User: The target is a bacterial transcriptional regulator of the ArsR family. Where does the nanobody sit on it?

Target sequence: MTELNQPGRQPGWNYLSNHSHVLICLVQNPHARIRDIAARVQITERAVQRILQDLEAAGVITKEKQGRRNRYTINLEGHLRHPLESHARVRDLLAFAVEEGL

Starting nanobody: EVKLVESGGGLVQPGGSLRLSCAASGGSISRSLMGWYRQTPGKQRDLVADITSRGITNYGDSVKGRFTISRDNTKNTVYLQMNSLKPEDTAVYYCARGDFDKGPKYIVFTVYWGQGTQVTVSS

A model of the two together, with the target as the first chain:
């Protein structure tokens, strides 16, 4: 194993995709802006915008704006997309991520 | 109708202190995520601080150690104590309220914003 002792973070992997991470951020902080989400997920703002577009296109999220009120909805009934996961729903993915105090 | 009214802004010298208040009406904030954001002309609103319904706080890097967010659910009010103020803290400060409504099919998030209160730090 070759370690880079100084410059940055080691390459790695995560069990969940960045789509899942963005969705978790939205559930945890409804005030979150794209910049905030990008920082937390550790991806670019452009990548976050793309993921949000994917989630909207799939009907997982819906956004509305009315004056000083922003409203958006997460659809819990949709199935997860990968064939290995397609029996499960979005609510199953979010079950561990939803904390009290949300 | 949910409404947020900020107060407590004004002109203060560098090193001074101000306390902002955000009075909420149209429902209890006891289950809400509450926050303060600030904005200078031509820029996005930046997170200053937020506080969960359980009292867990989070701060922007530039204000950590100098500002304190708190909530008083019995008065339906959120506060921002700002100490050791600097010219770069000059901005319009906005209160934000985030509500969750969990149904069997959907989670609905609603974010409400106040009108803002001006804070100016200069000699």
């Amino acid at each position: 194993m070759t370690e880079l002792n100084q410059p940055g973070r080691q390459p790695g992997w995560n069990y969940l995709s960045n789509h899942s991470h963005v969705l978790i951020c939205l559930v945890q902080n409804p005030h979150a802006r794209i910049r905030d989400i990008a920082a937390r997920v550790q991806i670019t703002e452009r990548a976050v915008q793309r993921i949000l577009q994917d989630l909207e296109a799939a009907g997982v999220i819906t956004k509305e704006k009315q004056g000083r009120r922003n409203r958006y909805t997460i659809n819990l009934e949709g199935h997860l997309r990968h064939p290995l996961e397609s029996h499960a729903r979005v609510r199953d993915l979010l079950a561990f991520a939803v904390e009290e105090g949300l | 109708e949910v409404k947020l009214v900020e107060s407590g802004g004004g002109l203060v010298q560098p090193g001074g202190s101000l306390r902002l208040s955000c009075a909420a009406s149209g429902g209890s904030i006891s289950r809400s995520l509450m926050g303060w954001y600030r904005q200078t002309p031509g820029k996005q609103r930046d997170l200053v601080a937020d506080i969960t319904s359980r009292g867990i706080t989070n701060y922007g890097d530039s204000v950590k150690g100098r500002f304190t967010i708190s909530r008083d659910n019995t008065k339906n009010t959120v506060y921002l104590q700002m100490n050791s103020l600097k010219p770069e803290d000059t901005a319009v400060y906005y209160c934000a309220r985030g509500d969750f409504d969990k149904g069997p099919k959907y989670i609905v998030f609603t974010v409400y914003w106040g009108q803002g209160t001006q804070v100016t730090v200069s000699s």

Reply: The site combines a strand with nearby loops and helices. Numbering each chain sequentially, the binder's CDR3 and adjoining framework pair backbone to backbone with the target between Arg68 and Leu76. Binder side chains also cover target Leu26, Val27, Pro30 and His31. All structures and outcomes here are computed predictions, untested by experiment. Each step is compared with the parent, the best design so far.

User: What does aspartate in place of Pro104 do?

Reply: Predicted affinity holds steady, so the parent stays. Either residue hydrogen bonds to target Arg91 through its backbone, which may explain the tolerance.

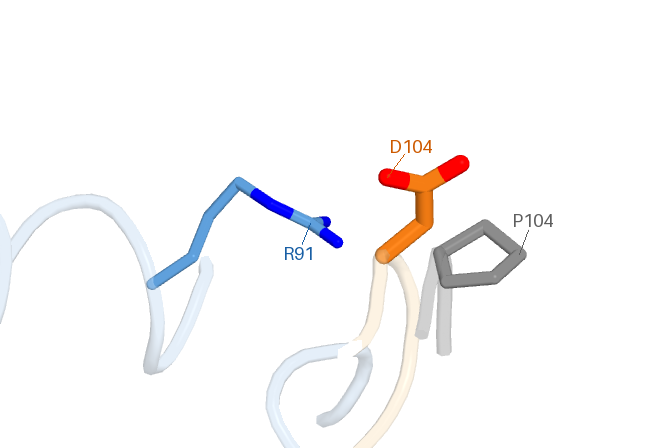
Pro104 (gray) changed to aspartate (orange), beside target Arg91 (blue). The close-ups each come from a single predicted structure, whose polar contacts are dashed; the discussion ignores those that don't recur across predictions.

User: And asparagine in place of Arg54, with isoleucine in place of Gly98?

Reply: The pair is predicted to weaken binding and is dropped. Position 54 gives up only a marginal contact. Isoleucine rests against target His31 but lacks glycine's backbone hydrogen bond to it. Binder Val111 also loses His31, and binder Asp46 its salt bridge to target Arg35. Crowding is plausible, though neither change is isolated.

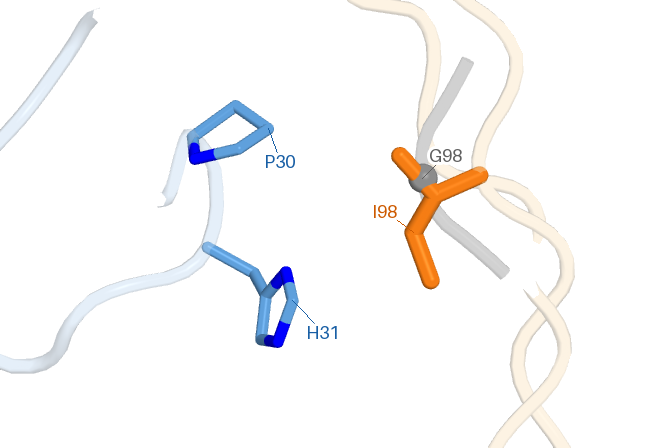
Isoleucine replacing Gly98, with target Pro30 and His31.

User: What about tyrosine in place of Val111?

Reply: It ranks worse. Valine sits against target Pro30 and His31 while its backbone pairs with Asn70. The variant has no reliable modelled placement, so a poor fit for the ring is only a guess.

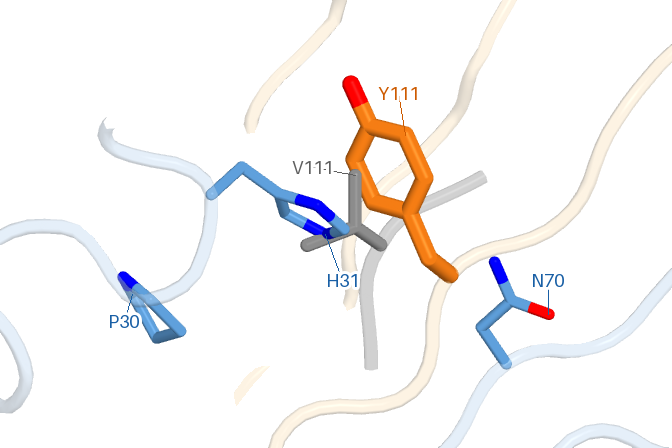
Tyrosine replacing Val111, with target Pro30, His31 and Asn70.

User: Leucine in place of Met34, and valine in place of Phe100?

Reply: Predicted affinity rises, making this the parent. Position 34 loses a faint contact with target His31, position 100 moves from target Val27 and Pro30 to Leu102, and binder Tyr37 gains a hydrogen bond to His31. Either change could be responsible.

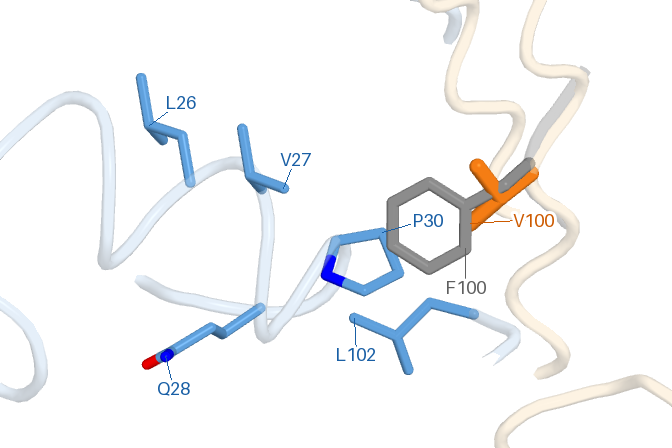
Valine replacing Phe100, with target Val27, Pro30 and Leu102.

User: How does tryptophan in place of Tyr112 fare?

Reply: It ranks about level and is not adopted. Both rings lie against target Arg69, as aromatic faces often do with arginine, though binder Tyr37 loses its hydrogen bond to target His31.

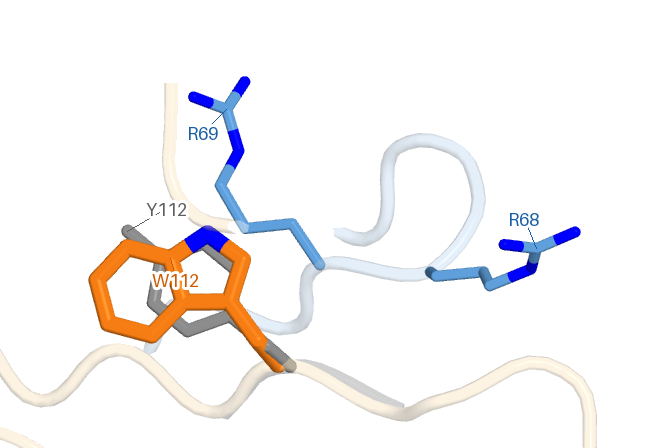
Tryptophan replacing Tyr112, with target Arg68 and Arg69.

User: Leucine in place of Ile107?

Reply: Predicted binding is essentially unchanged, so isoleucine stays. These similarly sized hydrophobic residues both touch target Leu76 and pair with the backbone of Ile74. Elsewhere, binder Leu33 gains a hydrogen bond to target His31, while binder Tyr37 trades its own for contact with target Arg33.

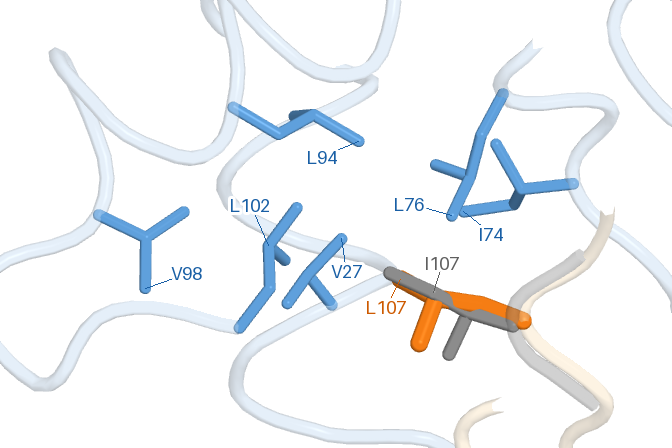
Leucine replacing Ile107, with target Ile74 and Leu76.

User: Phenylalanine in place of Tyr106, plus glutamate in place of Val108?

Reply: This step is predicted to diminish binding. Phenylalanine keeps tyrosine's contacts with target Thr73 and Asn75. Position 108 leaves target Arg71 for Thr73, forming no salt bridge despite its new charge. Losing valine's preference for strands may matter, but so may the missing hydroxyl.

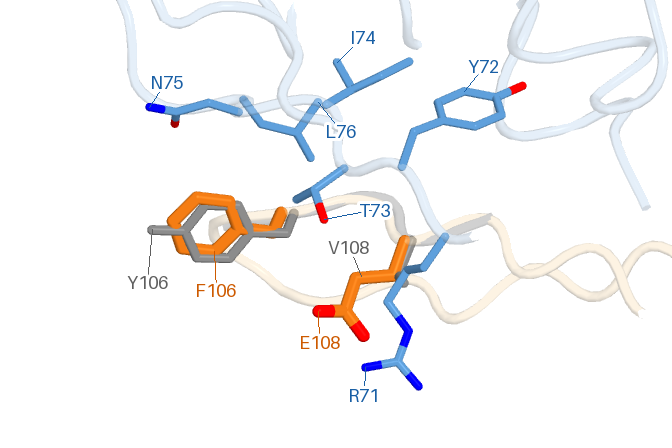
Phenylalanine and glutamate replacing Tyr106 and Val108, with target Arg71, Thr73 and Asn75.

User: What happens with serine in place of Lys105?

Reply: The ranking hardly moves, and lysine remains. Serine preserves the backbone pairing with target Leu76 and adds a hydrogen bond to Glu77. Binder Asp46 loses its salt bridge to target Arg33, perhaps offsetting that.

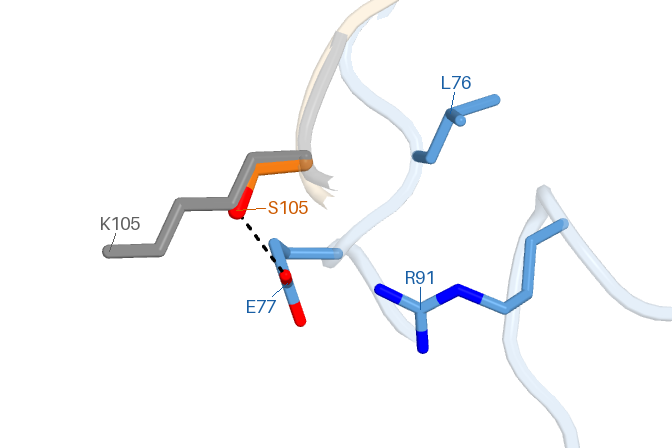
Serine replacing Lys105, with target Leu76 and Glu77.

User: Tyrosine in place of Arg97, with tryptophan in place of Phe109?

Reply: Predicted affinity falls. Arg97 only grazes target His31, and tyrosine makes no lasting contact. Phe109 fills a hydrophobic patch of target Leu26, Val27, Pro30, Tyr72 and Ile74. Tryptophan reaches target Leu102 but loses Leu26, Val27 and Ile74, suggesting it is too bulky, although the other change may contribute.

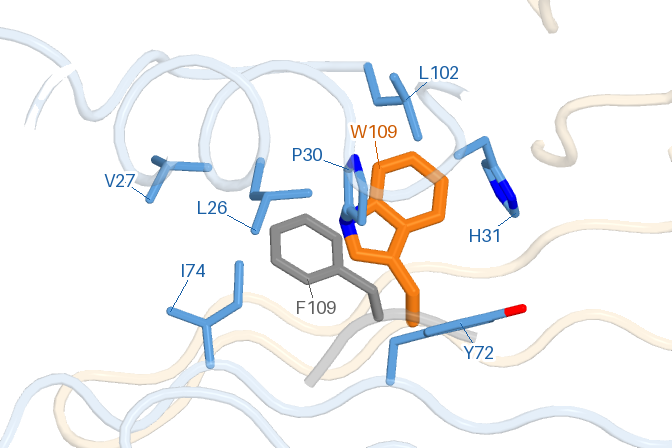
Tryptophan replacing Phe109, with target Leu26, Val27, Tyr72 and Ile74.

User: Histidine in place of both Ala96 and Thr110?

Reply: That ranks worse. His96 hydrogen bonds to target His31, which alanine only brushes, but binder Tyr37 loses its bond there. Position 110 shifts from target Arg69 to Arg71, and binder Val111 gains target Tyr72. These mixed contacts do not clearly explain the result.

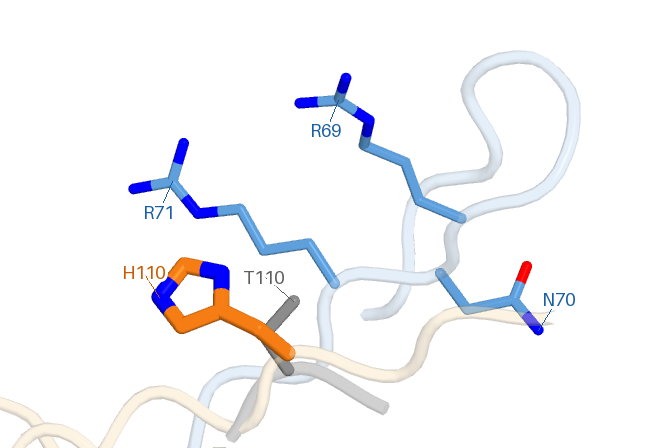
Histidine replacing Thr110, with target Arg69 and Arg71.

User: Leucine in place of Ala96, and tryptophan in place of Lys102?

Reply: Together they are predicted to weaken binding. Leu96 presses against target His31, and binder Leu33 loses its packing there, possibly through competition for space. Tryptophan gives up lysine's hydrogen bond to the backbone of target Glu100 and finds no stable partner.

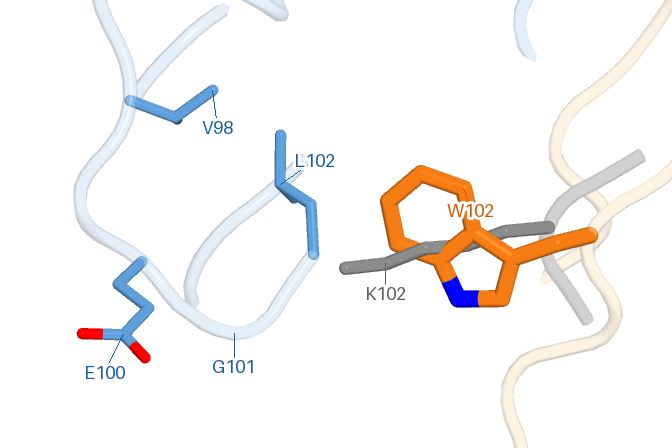
Tryptophan replacing Lys102, with target Val98 and Glu100.

User: Isoleucine in place of Val100?

Reply: Predicted affinity is much the same, so valine stays. Contact moves from target Leu102 to Pro30, apparently one nonpolar surface serving as well as another.

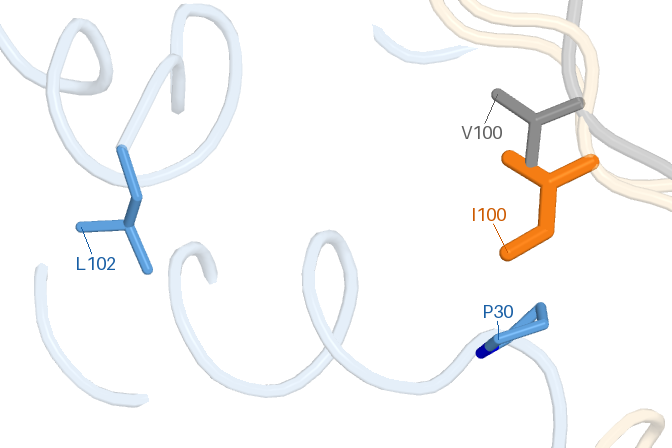
Isoleucine replacing Val100, with target Pro30 and Leu102.

User: How about isoleucine in place of Tyr106, with valine in place of Ile107?

Reply: The variant ranks worse. Tyrosine's broad ring covers target Thr73 and Asn75, whereas isoleucine only skims the strand. Val107 retains its backbone pairing and its contact with target Leu76, and adds Leu102. The lost ring is thus the likelier cause, though unproven.

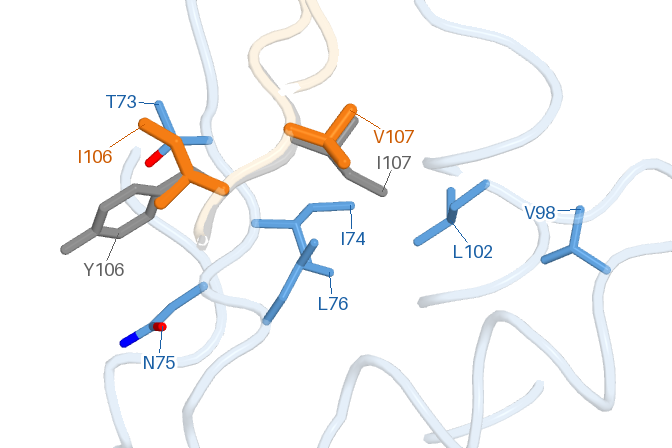
Isoleucine and valine replacing Tyr106 and Ile107, with target Thr73, Asn75 and Leu76.

User: Tyrosine in place of Thr110?

Reply: Predicted affinity falls sharply. Threonine lies against target Arg69, between two binder residues that pair with the target's backbone. A large ring might disrupt that pairing, but the variant's placement is too uncertain to tell.

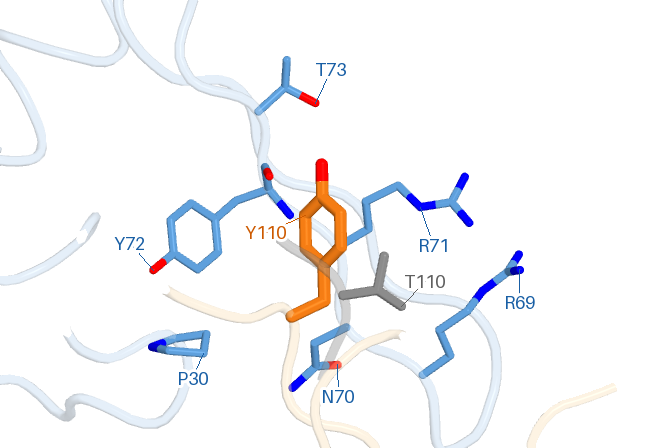
Tyrosine replacing Thr110, overlaid on the parent's pose, with target Arg69, Asn70 and Arg71.

User: Leucine in place of Phe109?

Reply: This change is predicted to strengthen binding and is carried forward. Leucine keeps target Leu26, Val27, Tyr72 and Ile74, along with the backbone pairing. It releases target Pro30, which binder Val100 picks up. Binder Leu33 gains a hydrogen bond to target His31, and target Arg33 gains contact with binder Tyr37 while losing its salt bridge to Asp46. The smaller side chain may let its neighbours settle closer.

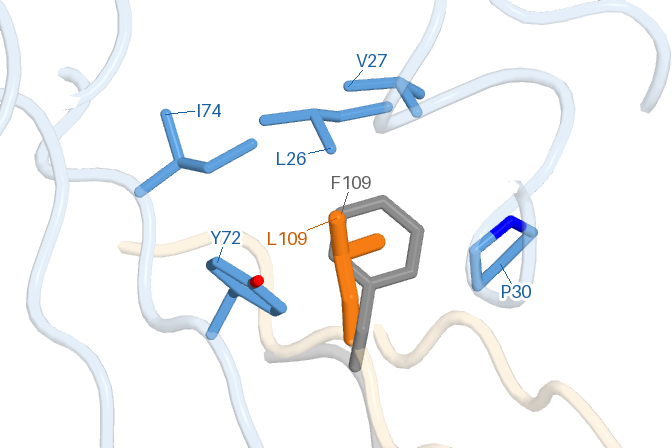
Leucine replacing Phe109, with target Leu26, Val27, Pro30, Tyr72 and Ile74.

User: Phenylalanine in place of Lys102, with tryptophan in place of Tyr112?

Reply: The pair is predicted to boost binding and joins the parent. Lys102, by now resting on target Val98, gives way to a ring against target Val27. Position 112 stays on target Arg69. Tryptophan alone is neutral in an earlier parent, which points to the new hydrophobic contact, though the changes may cooperate.

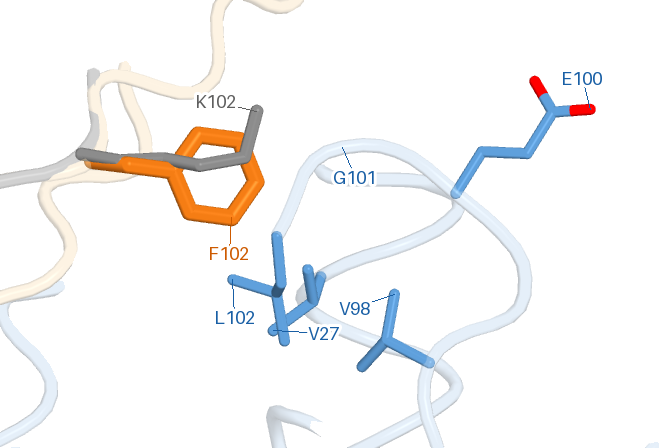
Phenylalanine replacing Lys102, with target Val27 and Val98.

User: Arginine in place of Phe102, and asparagine in place of Lys105?

Reply: This step ranks worse and is discarded. Arginine scarcely reaches target Val27 and Val98, while asparagine keeps lysine's contacts with target Leu76 and Glu77. A charged group probably suits Val27 less than the ring does, though the changes are not separated.

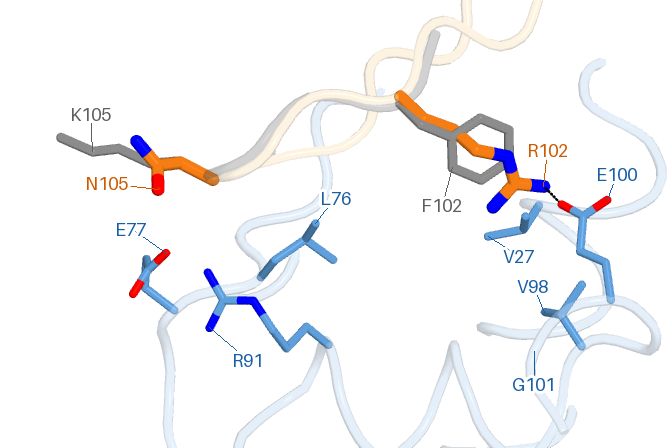
Arginine and asparagine replacing Phe102 and Lys105, with target Val27, Leu76 and Glu77.

User: Which design ranks best overall?

Reply: The one carrying Leu34, Val100, Phe102, Leu109 and Trp112. It ranks far better than the start, and its interface is predicted with confidence.

Its sequence: EVKLVESGGGLVQPGGSLRLSCAASGGSISRSLLGWYRQTPGKQRDLVADITSRGITNYGDSVKGRFTISRDNTKNTVYLQMNSLKPEDTAVYYCARGDVDFGPKYIVLTVWWGQGTQVTVSS

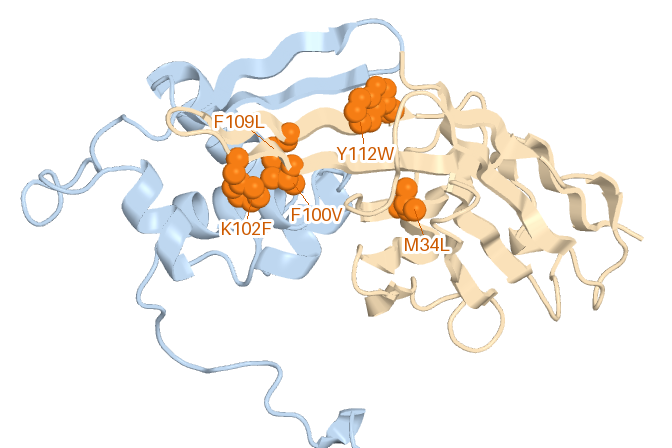
The final complex, with the target pale blue, the binder pale orange and side chains differing from the start as orange spheres.

User: What does this target want from a binder?

Reply: The predictions favor an extended strand in which binder positions 105, 107, 109, 111 and 113 pair with the target's backbone. Along it, they prefer leucine at 109 for the hydrophobic patch around target Leu26 and Ile74, and compact threonine and valine at 110 and 111. Binder Tyr106, Val108 and a phenylalanine at 102 against target Val27 also look favorable, on the evidence of paired changes.

There is latitude elsewhere in the binder: valine or isoleucine at 100, proline or aspartate at 104, lysine or serine at 105, isoleucine or leucine at 107, and tyrosine or tryptophan at 112.

The predictions disfavor tyrosine at 111 and especially at 110. Less certainly, they argue against tryptophan at 109 and against enlarging binder Ala96 or Gly98, since binder Leu33 and Tyr37 already flank target His31.